# Shaping a nanobody against a helical face of a monooxygenase

A lone methionine, flexible and hydrophobic, lay among the alanines and charged side chains of a largely helical site on the antibiotic biosynthesis monooxygenase from Streptomyces. The binder aimed at this site was a nanobody of 121 residues.

Target: MKVRDGCAEAFERTWRDAAAMTSDYPGALAQTMLRSPDDPLRYTITADWDSRENLAKYQLSEDRKALSATLDQLRESATKSLLDVVAHIGSSTASTTKGTVGT

Starting nanobody: QVQLVETGGGSVQAGDSLTLSCAASERISSFRIMGWYRQVPGKEREPVAALISGGEHINYADSVEGRFTISRDNAKNTMYLRMSSLKPEDTAVYYCAALARGSDGRLRLYWGQGTQVTVSS

All structures and binding effects described here were model predictions, not experimental findings. Residues are numbered sequentially along each chain, without an antibody numbering scheme.

At the start, the nanobody's CDR3 loop covered that methionine, the target's Met21. CDR1 met the target's Asp17, CDR2 reached its Ala10, Arg13 and Gln73, and framework residues lay along its helix from Asp63 to Gln73. Each design was made from the best one so far, called the incumbent, and compared with it. Replacements always refer to the nanobody.

## 1. Glu56 to Arg

Judged against the incumbent, the predicted hold of the Glu56 to Arg variant was neither firmer nor looser. In CDR2, a salt bridge with the target's Arg13 gave way to two positive charges close together. The bridge seemed dispensable in this setting, and the starting design stayed.

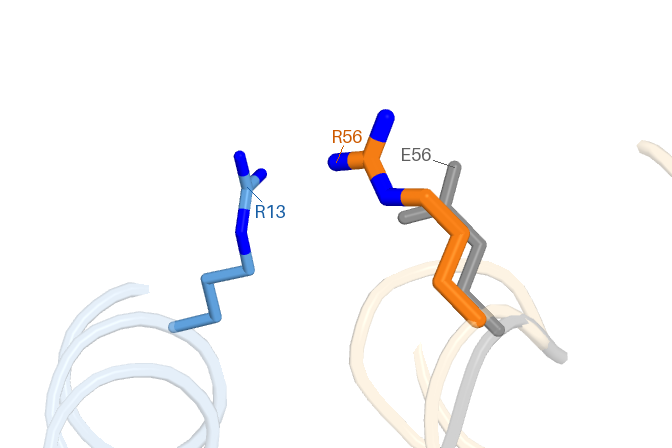
Glu56 to Arg beside Arg13, with the old side chain gray, the new one orange and the target's residues blue. Each close-up shows one of several predicted models, with close polar atoms joined by dashes; the text goes by what most predictions agree on, which may be fewer bonds.

## 2. Arg32 to His and His57 to Gln

Of the incumbent and this double variant, the better predicted binder was the incumbent. Arg32 in CDR1 had formed a salt bridge with the target's Asp17. In a different pose, His32 instead hydrogen-bonded to the target's Arg13 and Ala10 backbone, while position 57 in CDR2 left Ala10 for Asp5 and Gly6. The lost bridge was a plausible cost, although neither replacement was isolated.

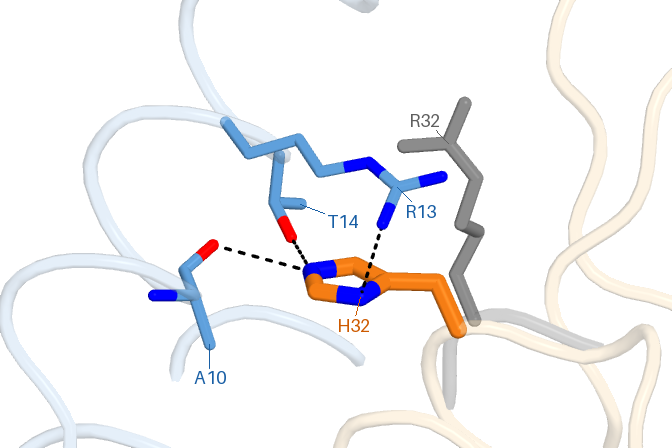
Arg32 to His near the target's Ala10, Arg13 and Thr14, with the old binder laid onto the new pose.

## 3. Ser53 to Trp

The binder with Ser53 to Trp was a far weaker predicted hit than the incumbent. The small CDR2 serine had rested against the target's Arg13, whereas the variant could not be placed reliably on the target. There was probably too little room for an indole ring.

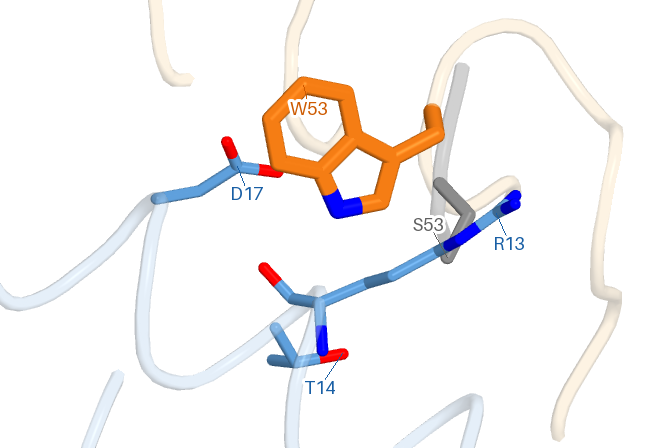
Ser53 to Trp near the target's Arg13, Thr14 and Asp17, with the variant laid onto the earlier pose.

## 4. Glu56 to Gln

Glu56 to Gln had essentially no effect on predicted binding. The neutral amide traded the salt bridge with the target's Arg13 for a hydrogen bond to the same residue. As in design 1, the starting nanobody appeared not to need a negative charge here, and it remained the incumbent.

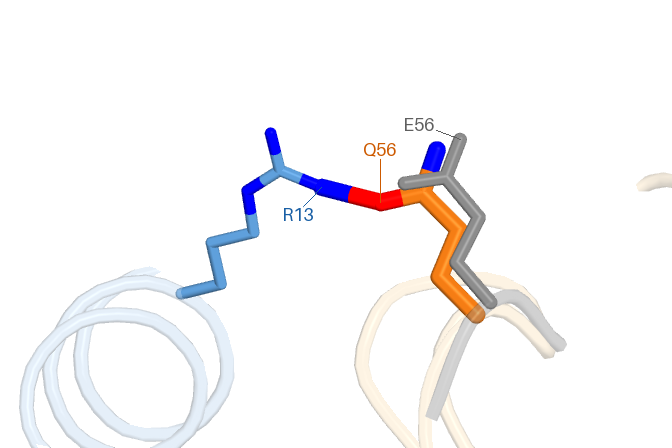
Glu56 to Gln beside the target's Arg13.

## 5. Asn59 to Tyr and Leu99 to Phe

For the binder carrying these two replacements, the modelled association was strongly disfavored relative to the incumbent. Asn59 in CDR2 had hydrogen-bonded to the target's Gln73, and Leu99 in CDR3 had lain against its Asp17 and Met21. With rings at both positions, no dependable pose emerged. Either ring might have crowded the interface.

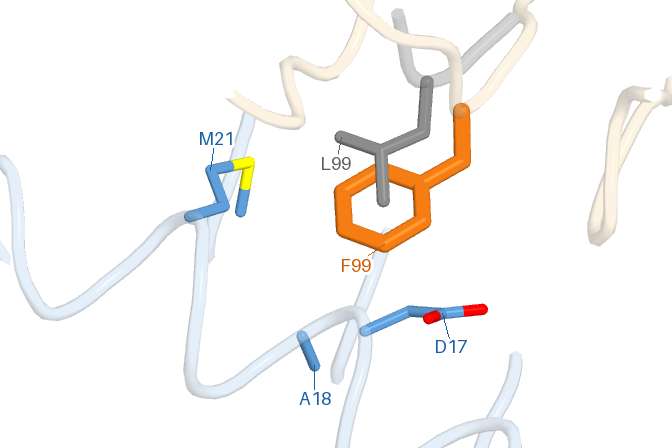
Leu99 to Phe near the target's Asp17, Ala18 and Met21.

## 6. Ser53 to Gly and Leu107 to Phe

Together, Ser53 to Gly and Leu107 to Phe made predicted binding no different. Gly53 only grazed the target's Arg13, and Phe107 in CDR3 covered the target's Ala20 and Met21 just as leucine had. The larger hydrophobic group found no new partner, and the pair was not kept.

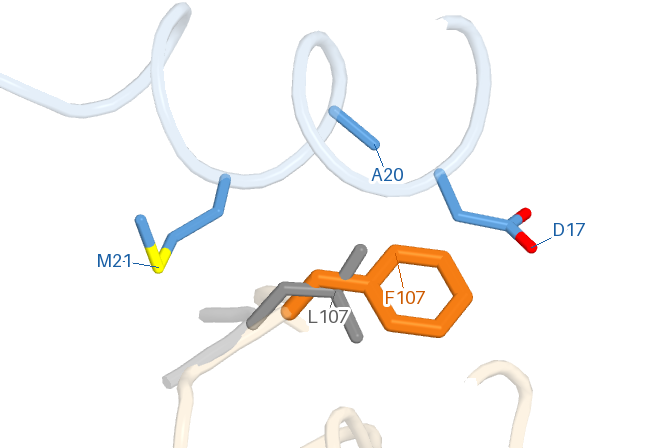
Leu107 to Phe beside the target's Asp17, Ala20 and Met21.

## 7. Ser53 to Gly and His57 to Ile

Judged against the incumbent, this variant's computed hold on the target was firmer. Gly53 again made little contact with the target's Arg13, but Ile57 lay against both Glu9 and Ala10, where histidine had reached only Ala10. The nanobody's Ile33 also gained the target's Thr14, and its Asn59 gained Leu74.

A branched hydrocarbon probably suited the alanine methyl and the carbon stem of the glutamate, though glycine may have helped the loop settle. Both replacements were carried forward.

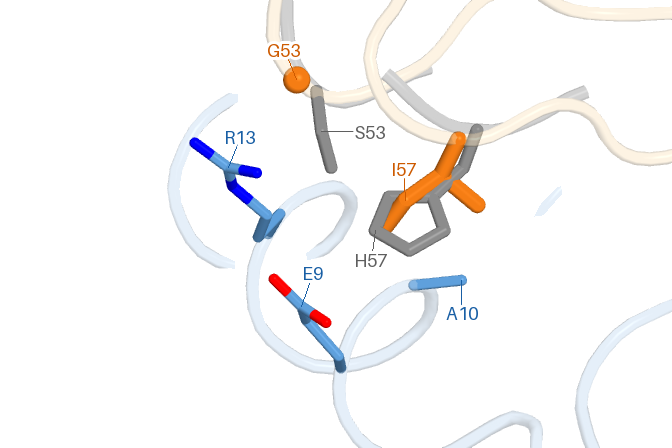
His57 to Ile and Ser53 to Gly against the target's Glu9, Ala10 and Arg13.

## 8. Arg32 to Lys

Between the incumbent and the Arg32 to Lys variant, the prediction favored the incumbent. Lysine still touched the target's Asp17 but no longer formed the salt bridge. Positive charge alone was apparently insufficient, perhaps because arginine's longer reach and forked guanidinium group fitted the carboxylate better.

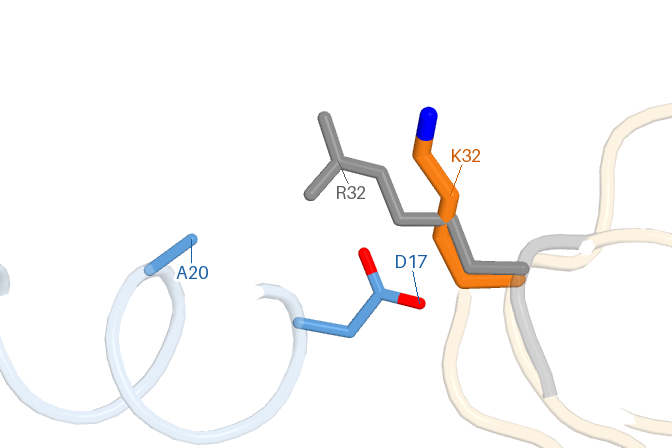
Arg32 to Lys beside the target's Asp17 and Ala20.

## 9. Arg106 to Asn

With Arg106 to Asn, the binder was a much weaker hit in the prediction. In the incumbent, this CDR3 arginine lay against the target's Asp24 and hydrogen-bonded to its backbone. The variant had no trustworthy pose, so its contacts could not show whether that loss or a change in loop shape was responsible.

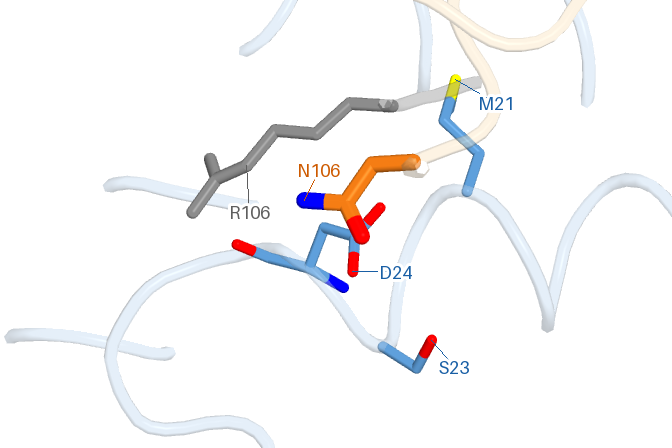
Arg106 to Asn near the target's Met21, Ser23 and Asp24, with the variant laid onto the earlier pose.

## 10. Leu109 to Phe

Leu109 to Phe improved predicted binding. The CDR3 leucine had touched the target's Asp63 and Leu67, with a backbone hydrogen bond to Asp63. Phenylalanine kept all of this and also reached Met21 and Ala66. Nearby, the nanobody's Leu99 moved from the target's Asp17 to Ala18.

The broad ring seemed to fill a hydrophobic space between two helices that leucine had only partly occupied. This design became the incumbent.

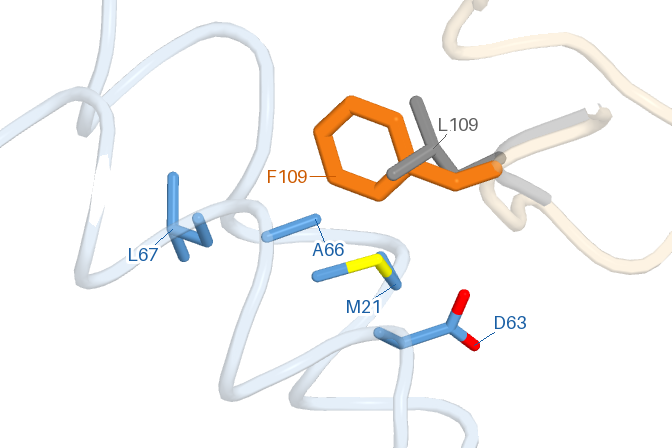
Leu109 to Phe among the target's Met21, Asp63, Ala66 and Leu67.

## 11. Gly53 to Arg and Asn59 to Ser

For this double variant, the predicted association was heavily disfavored, and no pose could be assigned with confidence. In the incumbent, the Gly53 backbone hydrogen-bonded to the target's Arg13, while Asn59 bonded to Gln73 and touched Leu74. Arginine would bring bulk and like charge near Arg13, and serine might fall short of Gln73; their effects could not be separated.

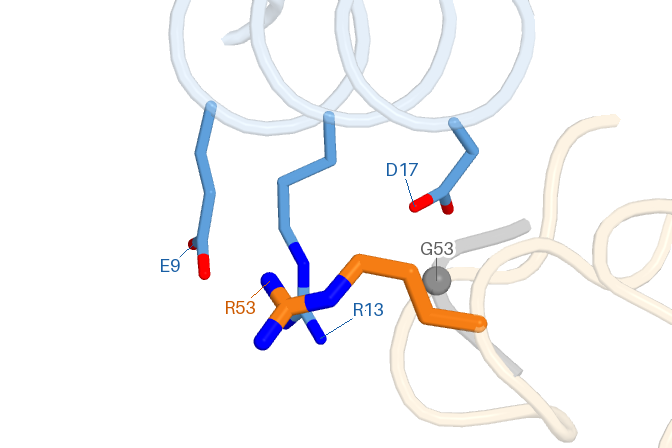
Gly53 to Arg near the target's Glu9, Arg13 and Asp17, with the variant laid onto the earlier pose.

## 12. Gly53 to Leu and Asn59 to Asp

These two replacements made modelled binding much weaker. Leu53 pressed against the target's Ala10 and Arg13 without the backbone hydrogen bond, and Asp59 touched Gln73 without bonding to it. The pose shifted, pulling the nanobody's Ile33 off the target's Thr14 and Asp17. Bulk at 53 was again suspect, but so was the loss of the amide at 59.

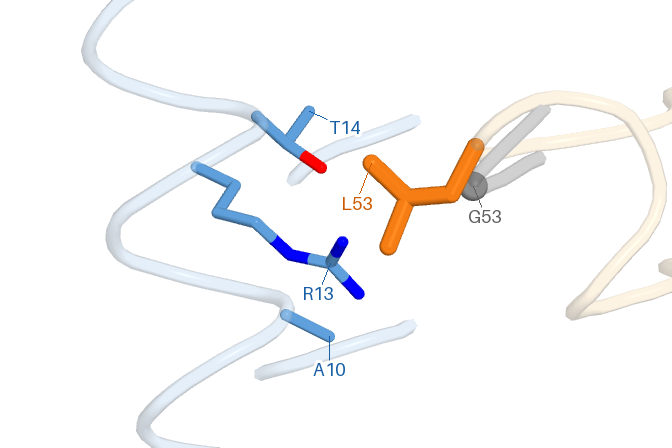
Gly53 to Leu near the target's Ala10, Arg13 and Thr14, with the old binder laid onto the new pose.

## 13. Gly54 to Ala and Arg106 to Gln

Set against the incumbent, this variant's predicted hold was far looser. Position 54 in CDR2 had no lasting target contact before or after, and position 106 only brushed the target's Asp24. Elsewhere, the nanobody's Ile33 left Asp17, and its Tyr37 lost a hydrogen bond to the Ala66 backbone. Local contacts did not explain the result; either replacement might have altered a loop's shape.

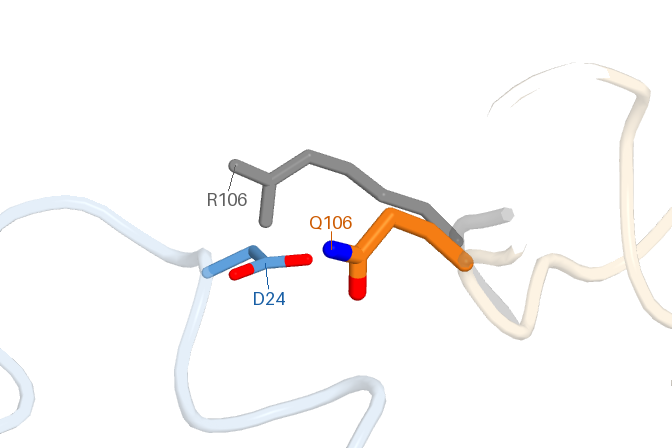
Arg106 to Gln near the target's Asp24, with the old binder laid onto the new pose.

## 14. Leu107 to Tyr

Of the incumbent and the Leu107 to Tyr variant, the incumbent was by far the better predicted binder. Tyrosine kept the target's Ala20 and Met21 and added Asp17, but the nanobody's Tyr37, Pro47 and Gly53 each lost a hydrogen bond. Phenylalanine had been tolerated in design 6, so the added hydroxyl, or a ring in this altered setting, may have unseated the binder.

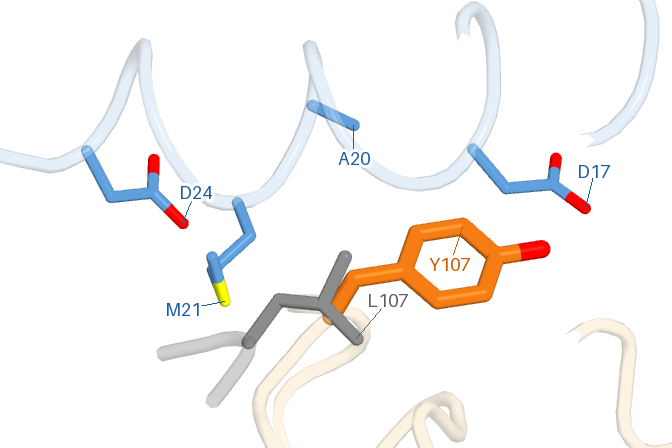
Leu107 to Tyr beside the target's Asp17, Ala20, Met21 and Asp24.

## 15. Glu56 to Arg

Made on the current incumbent, Glu56 to Arg gave a far weaker predicted hit. As in design 1, like charges replaced the salt bridge with the target's Arg13. This time the nanobody's Ile33 and Ile52 also lost the target's Thr14. The intervening replacements may have left CDR2 less able to absorb the repulsion, so tolerance in one background did not transfer to another.

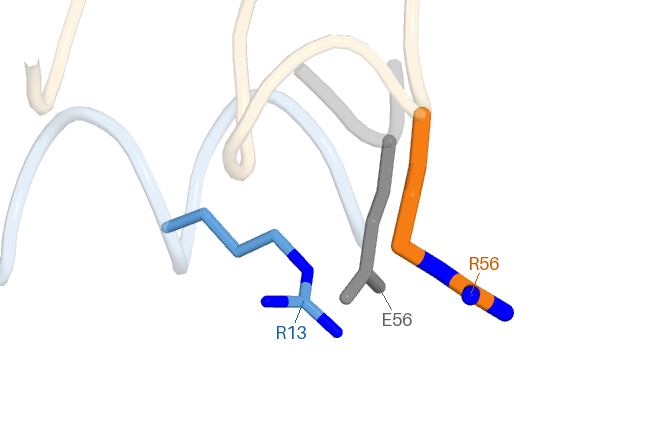
Glu56 to Arg next to the target's Arg13.

## 16. Ile52 to Leu and Ile57 to Phe

This pair of CDR2 replacements improved computed binding. Position 52 exchanged the target's Thr14 for the more hydrophobic Leu74. Phe57 kept the target's Glu9 and Ala10 and extended to Arg13, although the nanobody's Gly53 lost its backbone bond to that arginine. An aromatic face can lie favorably along an arginine, and two leucines pack well, so either change might have helped. Both entered the new incumbent.

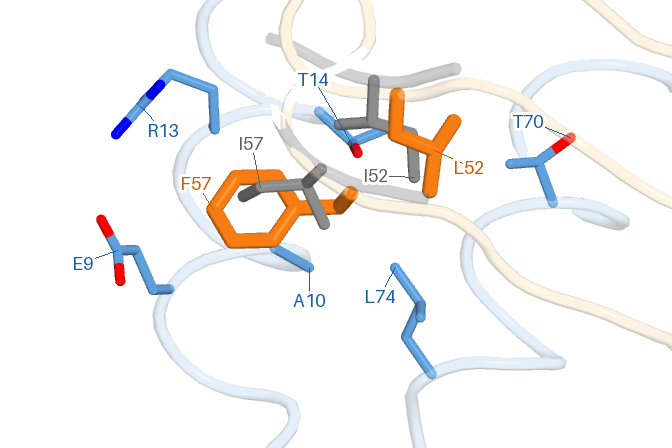
Ile57 to Phe and Ile52 to Leu among the target's Glu9, Ala10, Arg13, Thr14, Thr70 and Leu74.

## 17. Arg106 to Ile

For the binder carrying Arg106 to Ile, the predicted association was on par with the incumbent, which stayed. Arginine had only skimmed the target's Asp24 and Tyr25, and isoleucine skimmed Asp24. Positive charge was apparently unnecessary here by this stage, and the contacts left unexplained why the designs with Asn or Gln had fared so differently.

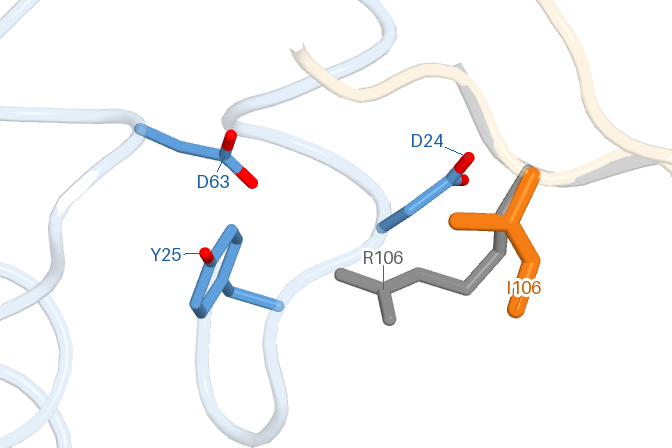
Arg106 to Ile near the target's Asp24, Tyr25 and Asp63.

## 18. Leu52 to Tyr and Phe57 to Gln

Leu52 to Tyr with Phe57 to Gln made predicted binding much weaker. Tyr52 kept the target's Leu74 and added hydrogen bonds to Gln73 and the Thr70 backbone, but Gln57 retained only Ala10. The nanobody's Ile33 also left Asp17, and its Tyr37 lost the bond to Ala66. The new polar contacts apparently could not repay these losses, whichever replacement caused them.

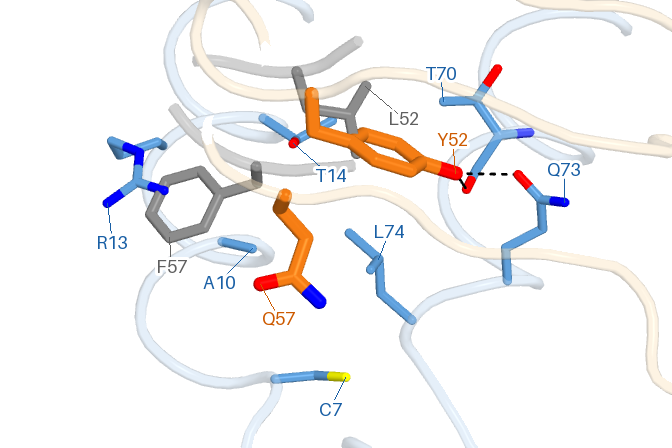
Leu52 to Tyr and Phe57 to Gln near the target's Ala10, Arg13, Thr70, Gln73 and Leu74.

## What the target favored

The best design was design 16, which carried Ile52 to Leu, Ser53 to Gly, His57 to Phe and Leu109 to Phe. It had a confidently modelled interface and far better predicted binding than the start.

Final nanobody: QVQLVETGGGSVQAGDSLTLSCAASERISSFRIMGWYRQVPGKEREPVAALLGGGEFINYADSVEGRFTISRDNAKNTMYLRMSSLKPEDTAVYYCAALARGSDGRLRFYWGQGTQVTVSS

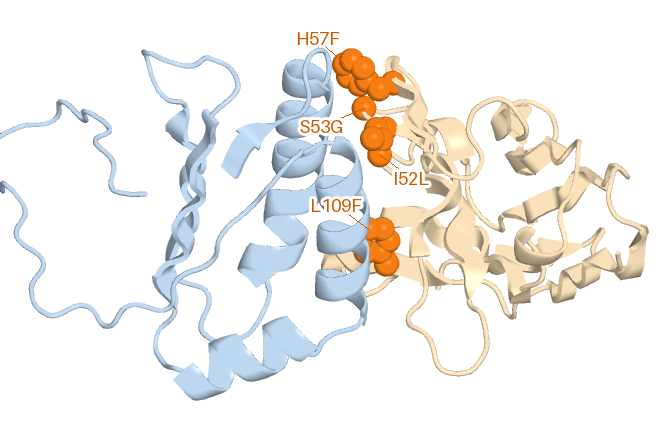
The final complex, with the target pale blue, the binder pale orange and side chains that differ from the start as orange spheres.

The predictions favored hydrophobic cover in two regions. Around the target's Met21, the nanobody's Phe109 reached across to Ala66 and Leu67, flanked by leucines at 99 and 107. In CDR2, Phe57 covered the target's Glu9, Ala10 and Arg13 while Leu52 met Leu74, a combination supported only as a pair.

The favored polar anchors on the binder were Arg32 for the target's Asp17, Glu56 for Arg13 and Asn59 for Gln73, though position 59 was never varied alone. The framework's Tyr37 and Pro47, never replaced, held the helix from Ala66 to Gln73.

The predictions argued for keeping position 53 small and against Lys at 32, Tyr at 107, Asn at 106 and, in the improved interface, Arg at 56. Both designs with Gln at 57 also fared poorly. Added contacts tended to help when the existing anchors stayed in place.